The surface this nanobody covered, on the DUF4406 domain-containing protein from Porphyromonas levii, was made of loops and the helices that follow them. It offered exposed backbone, several aromatic side chains and an acidic patch. All structures and binding changes here came from computation, and none was measured.

Target sequence: MKQRIYISGPISGIPFDEAKIRFELAELKLRTAYPNAKMVNPTKHPLPKGMRWEWYMLIDLFLLSFCTHIYQLEGWENSDGAVIEERWSQHMKIKKVLLEPEKSLEKK

Starting nanobody: EVQLVESGGGLVQTGDSLRLSCAASGSGFGSYAMAWFRQAPGKQRELVARVSPLGRLDYADFAKVRFTISRDTAKQTVYLQMSSLRPEDTAVYYCAVLQPGEDYWGQGTQVTVSS

This is the structural model for those sequences.
């Protein structure tokens, strides 16, 4: 079964270059843990300049709707977009990601 | 395209108040997060306060008690009310519009707090 993992976290509440780095680091960790999964990274999508935040949000929710899993970056609770994505993922029954490196320490 | 003009900085004494303003021109201003950052000489730029697209307010720990951010969407203006200023608040204060793909930054306004 092929997983499609959406990366969720703060974007429009922090400088965009910082958001990009955080999302790319998360993508790297996920590719290591899930080498056969497809990644959906919303910081990489080409969108027109000047697009309203609501339209970015609609596009992201559309993409999330085709994902099997959601991975939530630290700080998602304080991001308008990430909180909406959390609620949408619960409605769509999209599963949260469990990272293998964190589980490898379960016997400690 | 968004252009940002900051004003309200200056030289003040410890304990004084200042109100910074940031007027934005262009489309989409009320749709994005706006923030104030500051940078003291030799230090990294740090968040002071921000208002989210849906109007939620966030503050750095040093600012929670003494500073207030507010937004007037009709005037496309964001404000930073600074009270009980201290010498460590001395910095260039920058207004920013934070959006996917491209952030917009003002040129900065100097705030200097003397002992």
């Amino acid at each position: 079964m092929k997983q499609r993992i959406y990366i969720s976290g703060p974007i429009s509440g922090i400088p965009f270059d910082e958001a990009k780095i955080r999302f790319e680091l998360a993508e790297l960790k996920l590719r290591t843990a899930y080498p056969n999964a497809k990644m959906v990274n919303p910081t990489k999508h080409p969108l027109p300049k000047g697009m309203r935040w609501e339209w970015y949000m609609l596009i992201d929710l559309f993409l999330l709707s085709f994902c099997t899993h959601i991975y939530q970056l630290e700080g998602w609770e304080n991001s308008d977009g990430a909180v909406i994505e959390e609620r949408w993922s619960q409605h769509m029954k999209i599963k949260k990601v469990l990272l293998e490196p964190e589980k490898s320490l379960e016997k400690k | 395209e968004v252009q940002l003009v900051e004003s309200g900085g200056g030289l003040v004494q410890t304990g004084d108040s200042l109100r910074l303003s940031c007027a934005a021109s262009g489309s989409g201003f009320g749709s994005y997060a706006m923030a104030w950052f500051r940078q003291a000489p030799g230090k990294q730029r740090e968040l002071v306060a921000r208002v989210s697209p849906l109007g939620r307010l966030d503050y750095a720990d040093f600012a929670k008690v003494r500073f207030t951010i507010s937004r007037d969407t009709a005037k496309q203006t964001v404000y930073l009310q600074m009270s009980s200023l201290r010498p460590e608040d001395t910095a260039v204060y920058y207004c920013a519009v934070l959006q996917p793909g491209e952030d917009y930054w003002g040129q900065g306004t100097q705030v200097t707090v003397s002992s």

Numbering is sequential along each chain, not an antibody scheme. At the start, CDR2 reached the target's G13, W53 and D80, while CDR1 lay against M51 to W53. CDR3 covered much of the stretch from I11 to F16, and framework residues F37 and W105 rested on the target's P15. Every mutation was made in the nanobody, on the incumbent, meaning the best design up to that point.

With D103Q, in CDR3, predicted affinity fell. The aspartate had hydrogen-bonded to the backbone of the target's F16 and lain against P15 and F16, whereas glutamine kept only the P15 contact. A short carboxylate is a good partner for a backbone NH, and the longer, neutral side chain apparently could not stand in for it.

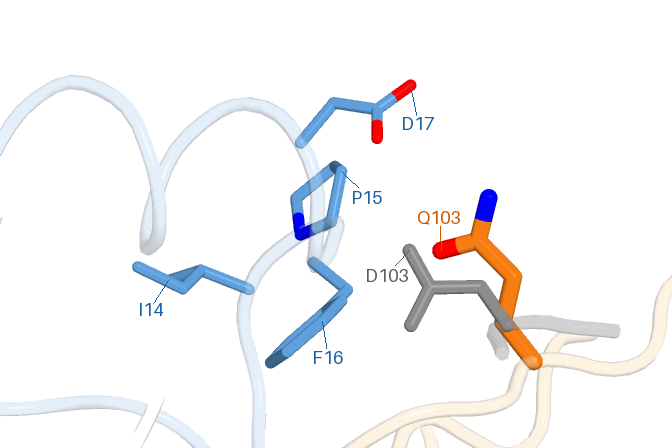
D103Q near the target's P15 and F16, with the old side chain gray, the new one orange and target residues blue. Dashes in these pictures mark polar contacts in a single prediction; the text follows the consensus of the predictions, so the two can differ.

S31T, in CDR1, left predicted binding about the same. Serine had rested on the target's R52, while threonine only grazed W53 and E54. That contact probably contributed little, and the incumbent stayed.

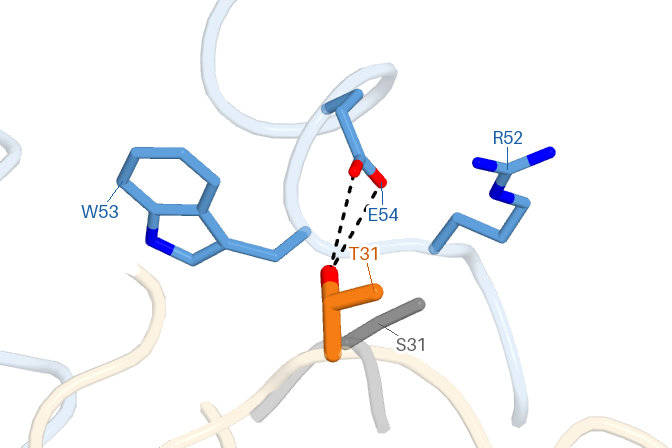
S31T beside the target's R52, W53 and E54.

The variant combining Y32F in CDR1 with L54N in CDR2 was far inferior by the score. Y32 had hydrogen-bonded to the backbone of the target's M51 and leaned on R52 and W53. L54 had covered W53 and D80, bonding to the latter through its own backbone. The variant could not be placed reliably, so either the missing hydroxyl or the loss of a greasy side chain could have been responsible.

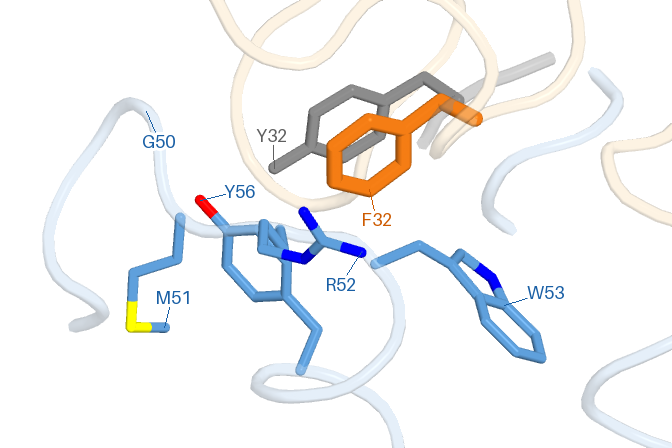
Y32F with the target's G50 to W53 and Y56.

R56P, in CDR2, was expected to hurt badly. Arginine had formed a salt bridge with the target's D80, and no trustworthy pose emerged without it. Proline removes the charge and also restricts the backbone, and both effects may have mattered.

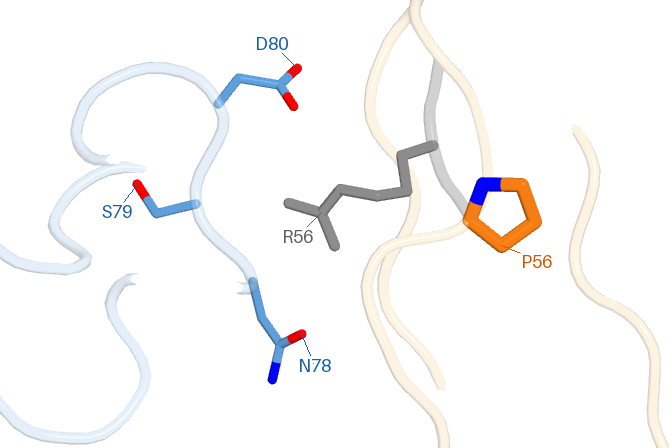
R56P near the target's N78, S79 and D80.

Predicted binding was much weaker with S52D, also in CDR2. The serine had hydrogen-bonded to the target's D80. The variant had no dependable pose, but a carboxylate placed next to another carboxylate would plausibly be repelled.

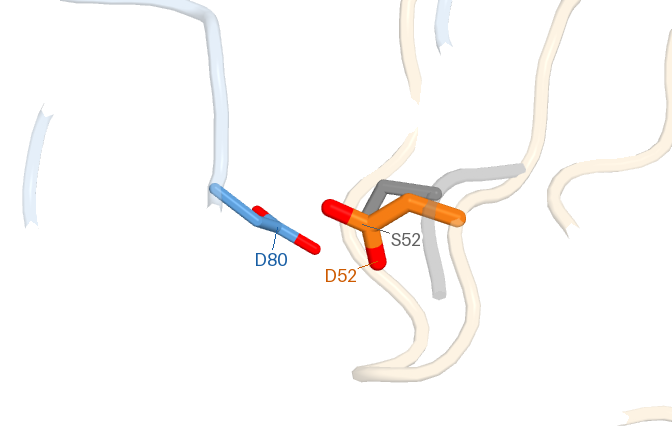
S52D laid onto the earlier design's pose, beside the target's D80.

Q99Y and G101W, together in CDR3, were inferior by the score. The original residues had only brushed the target. Y99 now bonded to the backbone of the target's P48, and W101 spread over F16, P42, T43, H45 and P46, while the nanobody's P100 lost its contact with I11. The added bulk may have shifted the loop, at a cost the new contacts did not repay.

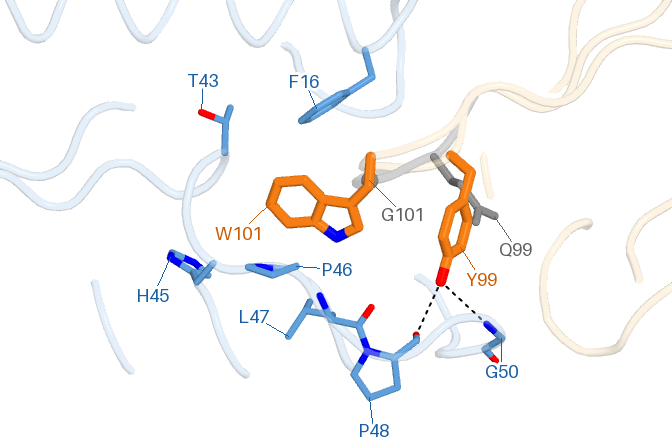
G101W and Q99Y among the target's F16, T43, H45 to P48, and G50.

P53R, in CDR2, made predicted affinity fall sharply. Proline had sat against the target's W53, and the arginine variant found no convincing placement. A compact, rigid ring probably suited both that aromatic surface and the shape of the loop.

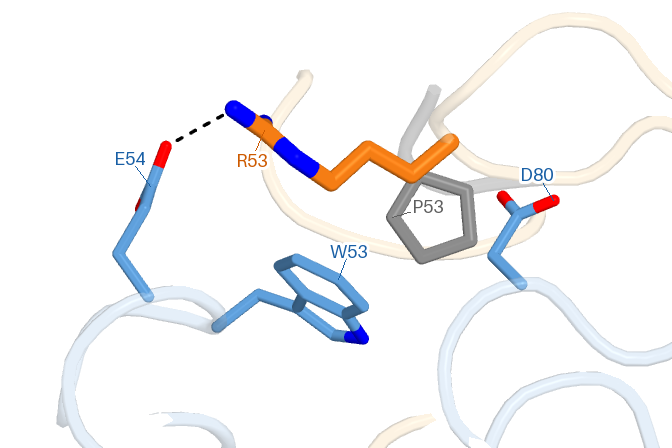
P53R near the target's W53, E54 and D80.

Pairing L54I with D103Y was expected to hurt a great deal. The changes fell on the leucine covering the target's W53 and D80 and on the aspartate bonded to F16. With no reliable pose, their effects could not be separated, though the earlier D103Q result made losing the aspartate a reasonable suspect.

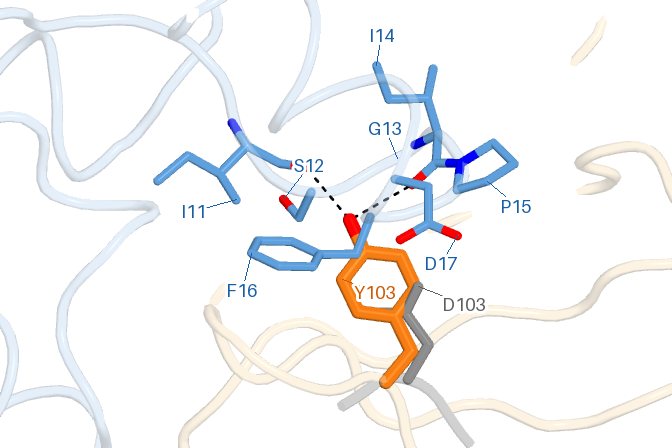
D103Y alongside the target's I11 to D17.

With S52K, predicted affinity rose. Lysine gave up serine's hydrogen bond to the target's D80 and reached N78, bonding to both its side chain and its backbone. The nanobody's D58 also gained a bond to N78, although E102 lost its salt bridge with the target's K49. A long, positive hydrogen-bond donor seemed to suit this acidic region, consistent with the result for aspartate. This variant became the incumbent.

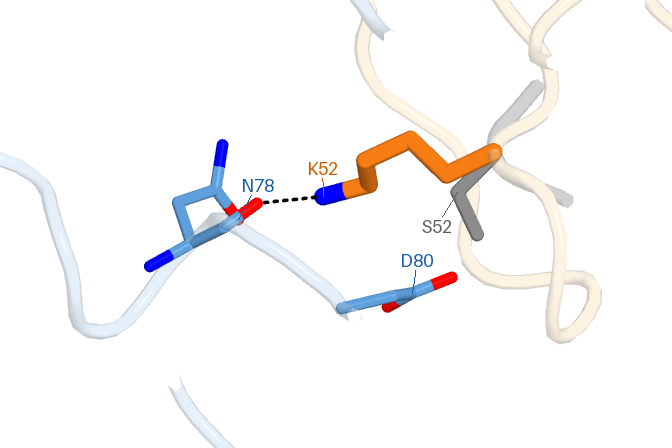
S52K with the target's N78 and D80.

R50Y, in CDR2, was far inferior to the new incumbent by the score. Arginine had lain against the target's G13 and hydrogen-bonded to its backbone. The variant's placement was too uncertain to read, but a stiff aromatic ring would probably struggle to copy arginine's flexible reach to a backbone carbonyl.

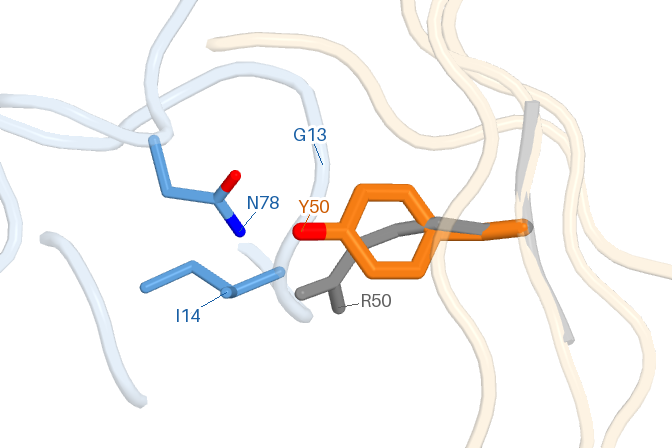
R50Y laid onto the earlier design's pose, near the target's G13, I14 and N78.

Predicted binding was weaker when R56K was combined with L98Y in CDR3. In the incumbent, R56 bridged to the target's D80, bonded to the E77 backbone and rested on N78, whereas lysine scarcely reached D80. Y98 still covered G13 and I14 but lacked leucine's backbone bond to S12. The nanobody also lost the K52 side-chain bond and the D58 bond to N78, along with F37's contact with P15. Keeping a positive charge did not preserve this network, although the tyrosine may have shared the blame.

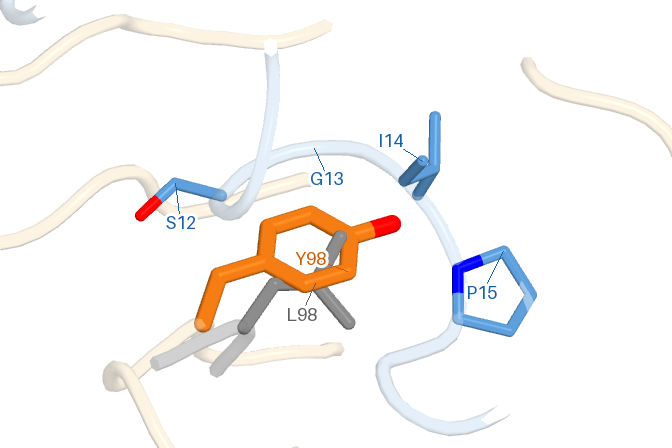
L98Y against the target's S12 to P15.

L54F with P100I, in CDR3, brought a steep fall in predicted affinity. Phenylalanine kept leucine's contacts and added the target's I84, while isoleucine kept I11 and Y56 but lost L47. In CDR1, Y32 gained contact with the target's S12 and A33 lost its backbone bond to it. These modest shifts did not explain so large a drop.

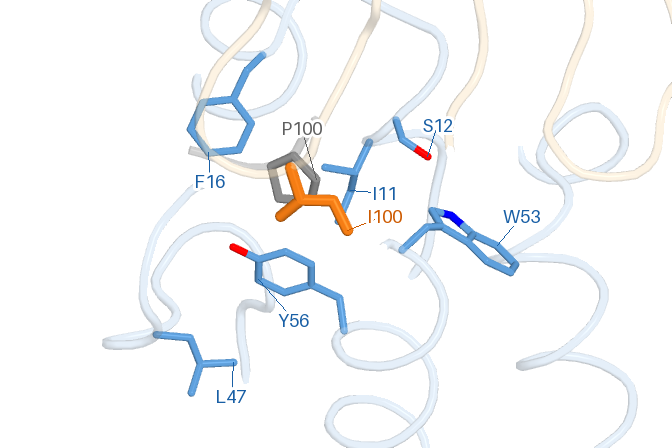
P100I among the target's I11, S12, F16, L47, W53 and Y56.

A33Y, in CDR1, was expected to hurt severely. Alanine had bonded through its backbone to the target's S12. Tyrosine instead pressed on S12 and G13 and bonded to the D80 backbone, while the nanobody's L98 lost its own bond to S12. New contacts from S31 to the target's E54 and from E102 to K49 did not compensate, so the ring may have been too large for the space.

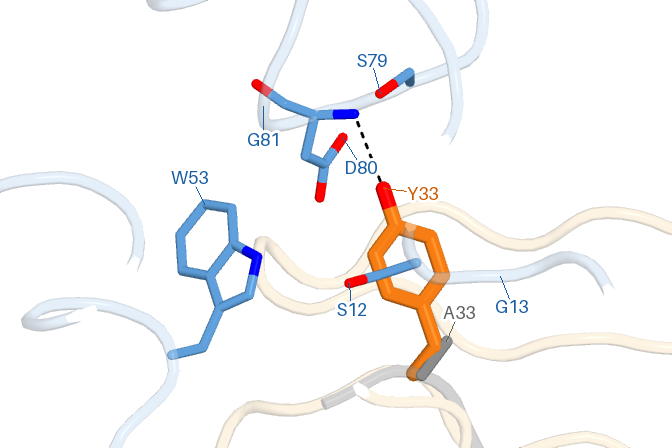
A33Y with the target's S12, G13, W53 and S79 to G81.

The variant carrying Y32R and P100A was superior by the score. Arginine traded tyrosine's contacts with the target's M51, R52 and W53 for packing and a hydrogen bond at the G50 backbone. Alanine kept Y56 but let go of I11 and L47. Nearby, the nanobody's S31 bonded to E54, and although A33 and L98 lost their backbone bonds to S12, A33 now rested on it and L98 paired backbone to backbone with G13. The loops may have settled into a better fit, but neither mutation could be credited alone. Both were carried forward in the new incumbent.

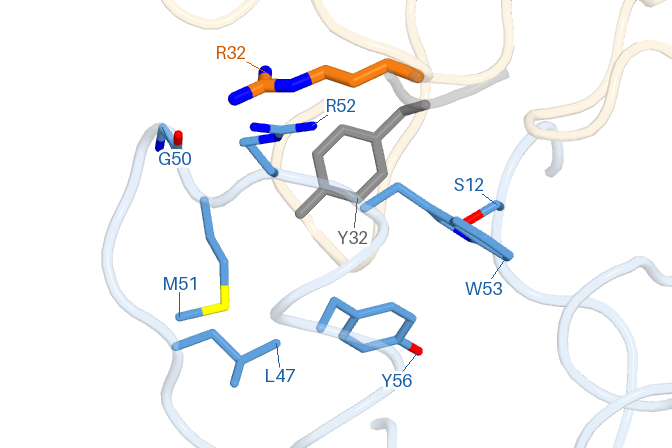
Y32R near the target's S12, L47, G50 to W53, and Y56.

G101F made predicted binding much weaker. Glycine had barely met the target's F16, whereas phenylalanine lay against F16, T43, K49 and Y56, and the nanobody's P53 gained contact with S12. The contacts did not account for the loss. As with the earlier tryptophan, CDR3 may have needed glycine's flexibility more than extra surface.

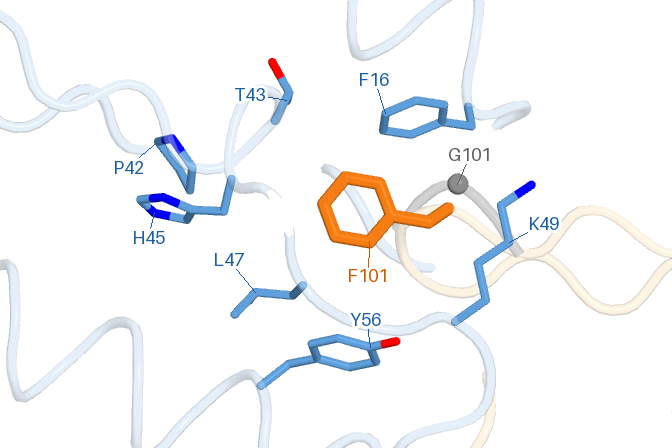
G101F among the target's F16, P42, T43, H45, L47, K49 and Y56.

Predicted affinity fell heavily with K52S and D103S together. Position 52 returned to bonding with the target's D80, and the links from K52 and D58 to N78 disappeared. S103 kept the bond to the F16 backbone but no longer packed against that residue. The nanobody's P53 also left D80, and Q99 left W53. Undoing the lysine probably explained part of the loss, and the smaller residue at 103 may have added to it.

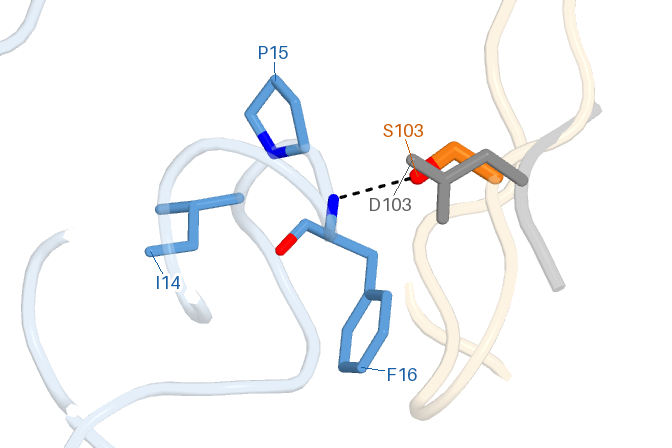
D103S beside the target's I14, P15 and F16.

R56N with E102S, in CDR3, was inferior by the score. Asparagine hardly reached the target's D80, giving up arginine's salt bridge and its contacts with E77 and N78. Serine kept glutamate's bond to the G50 backbone but lost contact with K49. Both shorter side chains gave up contacts, so either could have contributed.

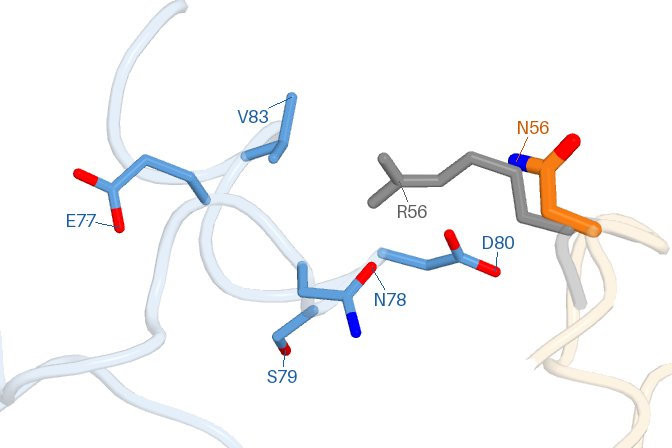
R56N near the target's E77 to D80 and V83.

The best design overall carried S52K, Y32R and P100A. Its predicted binding was far stronger than that of the starting nanobody, and its interface was modelled with confidence.

Final nanobody: EVQLVESGGGLVQTGDSLRLSCAASGSGFGSRAMAWFRQAPGKQRELVARVKPLGRLDYADFAKVRFTISRDTAKQTVYLQMSSLRPEDTAVYYCAVLQAGEDYWGQGTQVTVSS

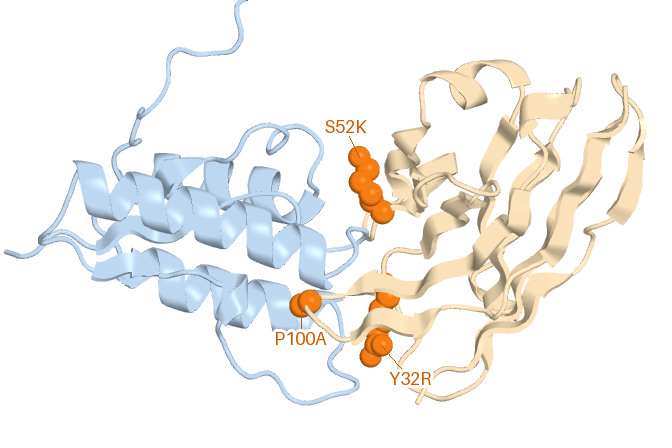
The final complex, with the target pale blue, the nanobody pale orange and side chains that differ from the start as orange spheres.

For this target, the predictions favored long, positive hydrogen-bond donors facing its E77 to D80 patch: lysine at nanobody position 52 and arginine at 56, supported by D58. They also favored keeping R50 against the target's G13 backbone and D103 against F16. Nonpolar contact came from P53 and L54 on the target's W53, L98 on G13 to P15, and F37 and W105 on P15, although the two framework residues were never varied and positions 54 and 98 changed only in pairs. R32 at the target's G50 and a small A100 on Y56 were favored as a combination, and position 31 accepted serine or threonine.

The predictions argued against an acid at 52, replacing the arginines at 50 and 56, arginine at 53, and aromatic rings at 33 or 101. Well-placed hydrogen bonds, many to the target's exposed backbone, appeared to count for more than covering extra surface with bulky side chains.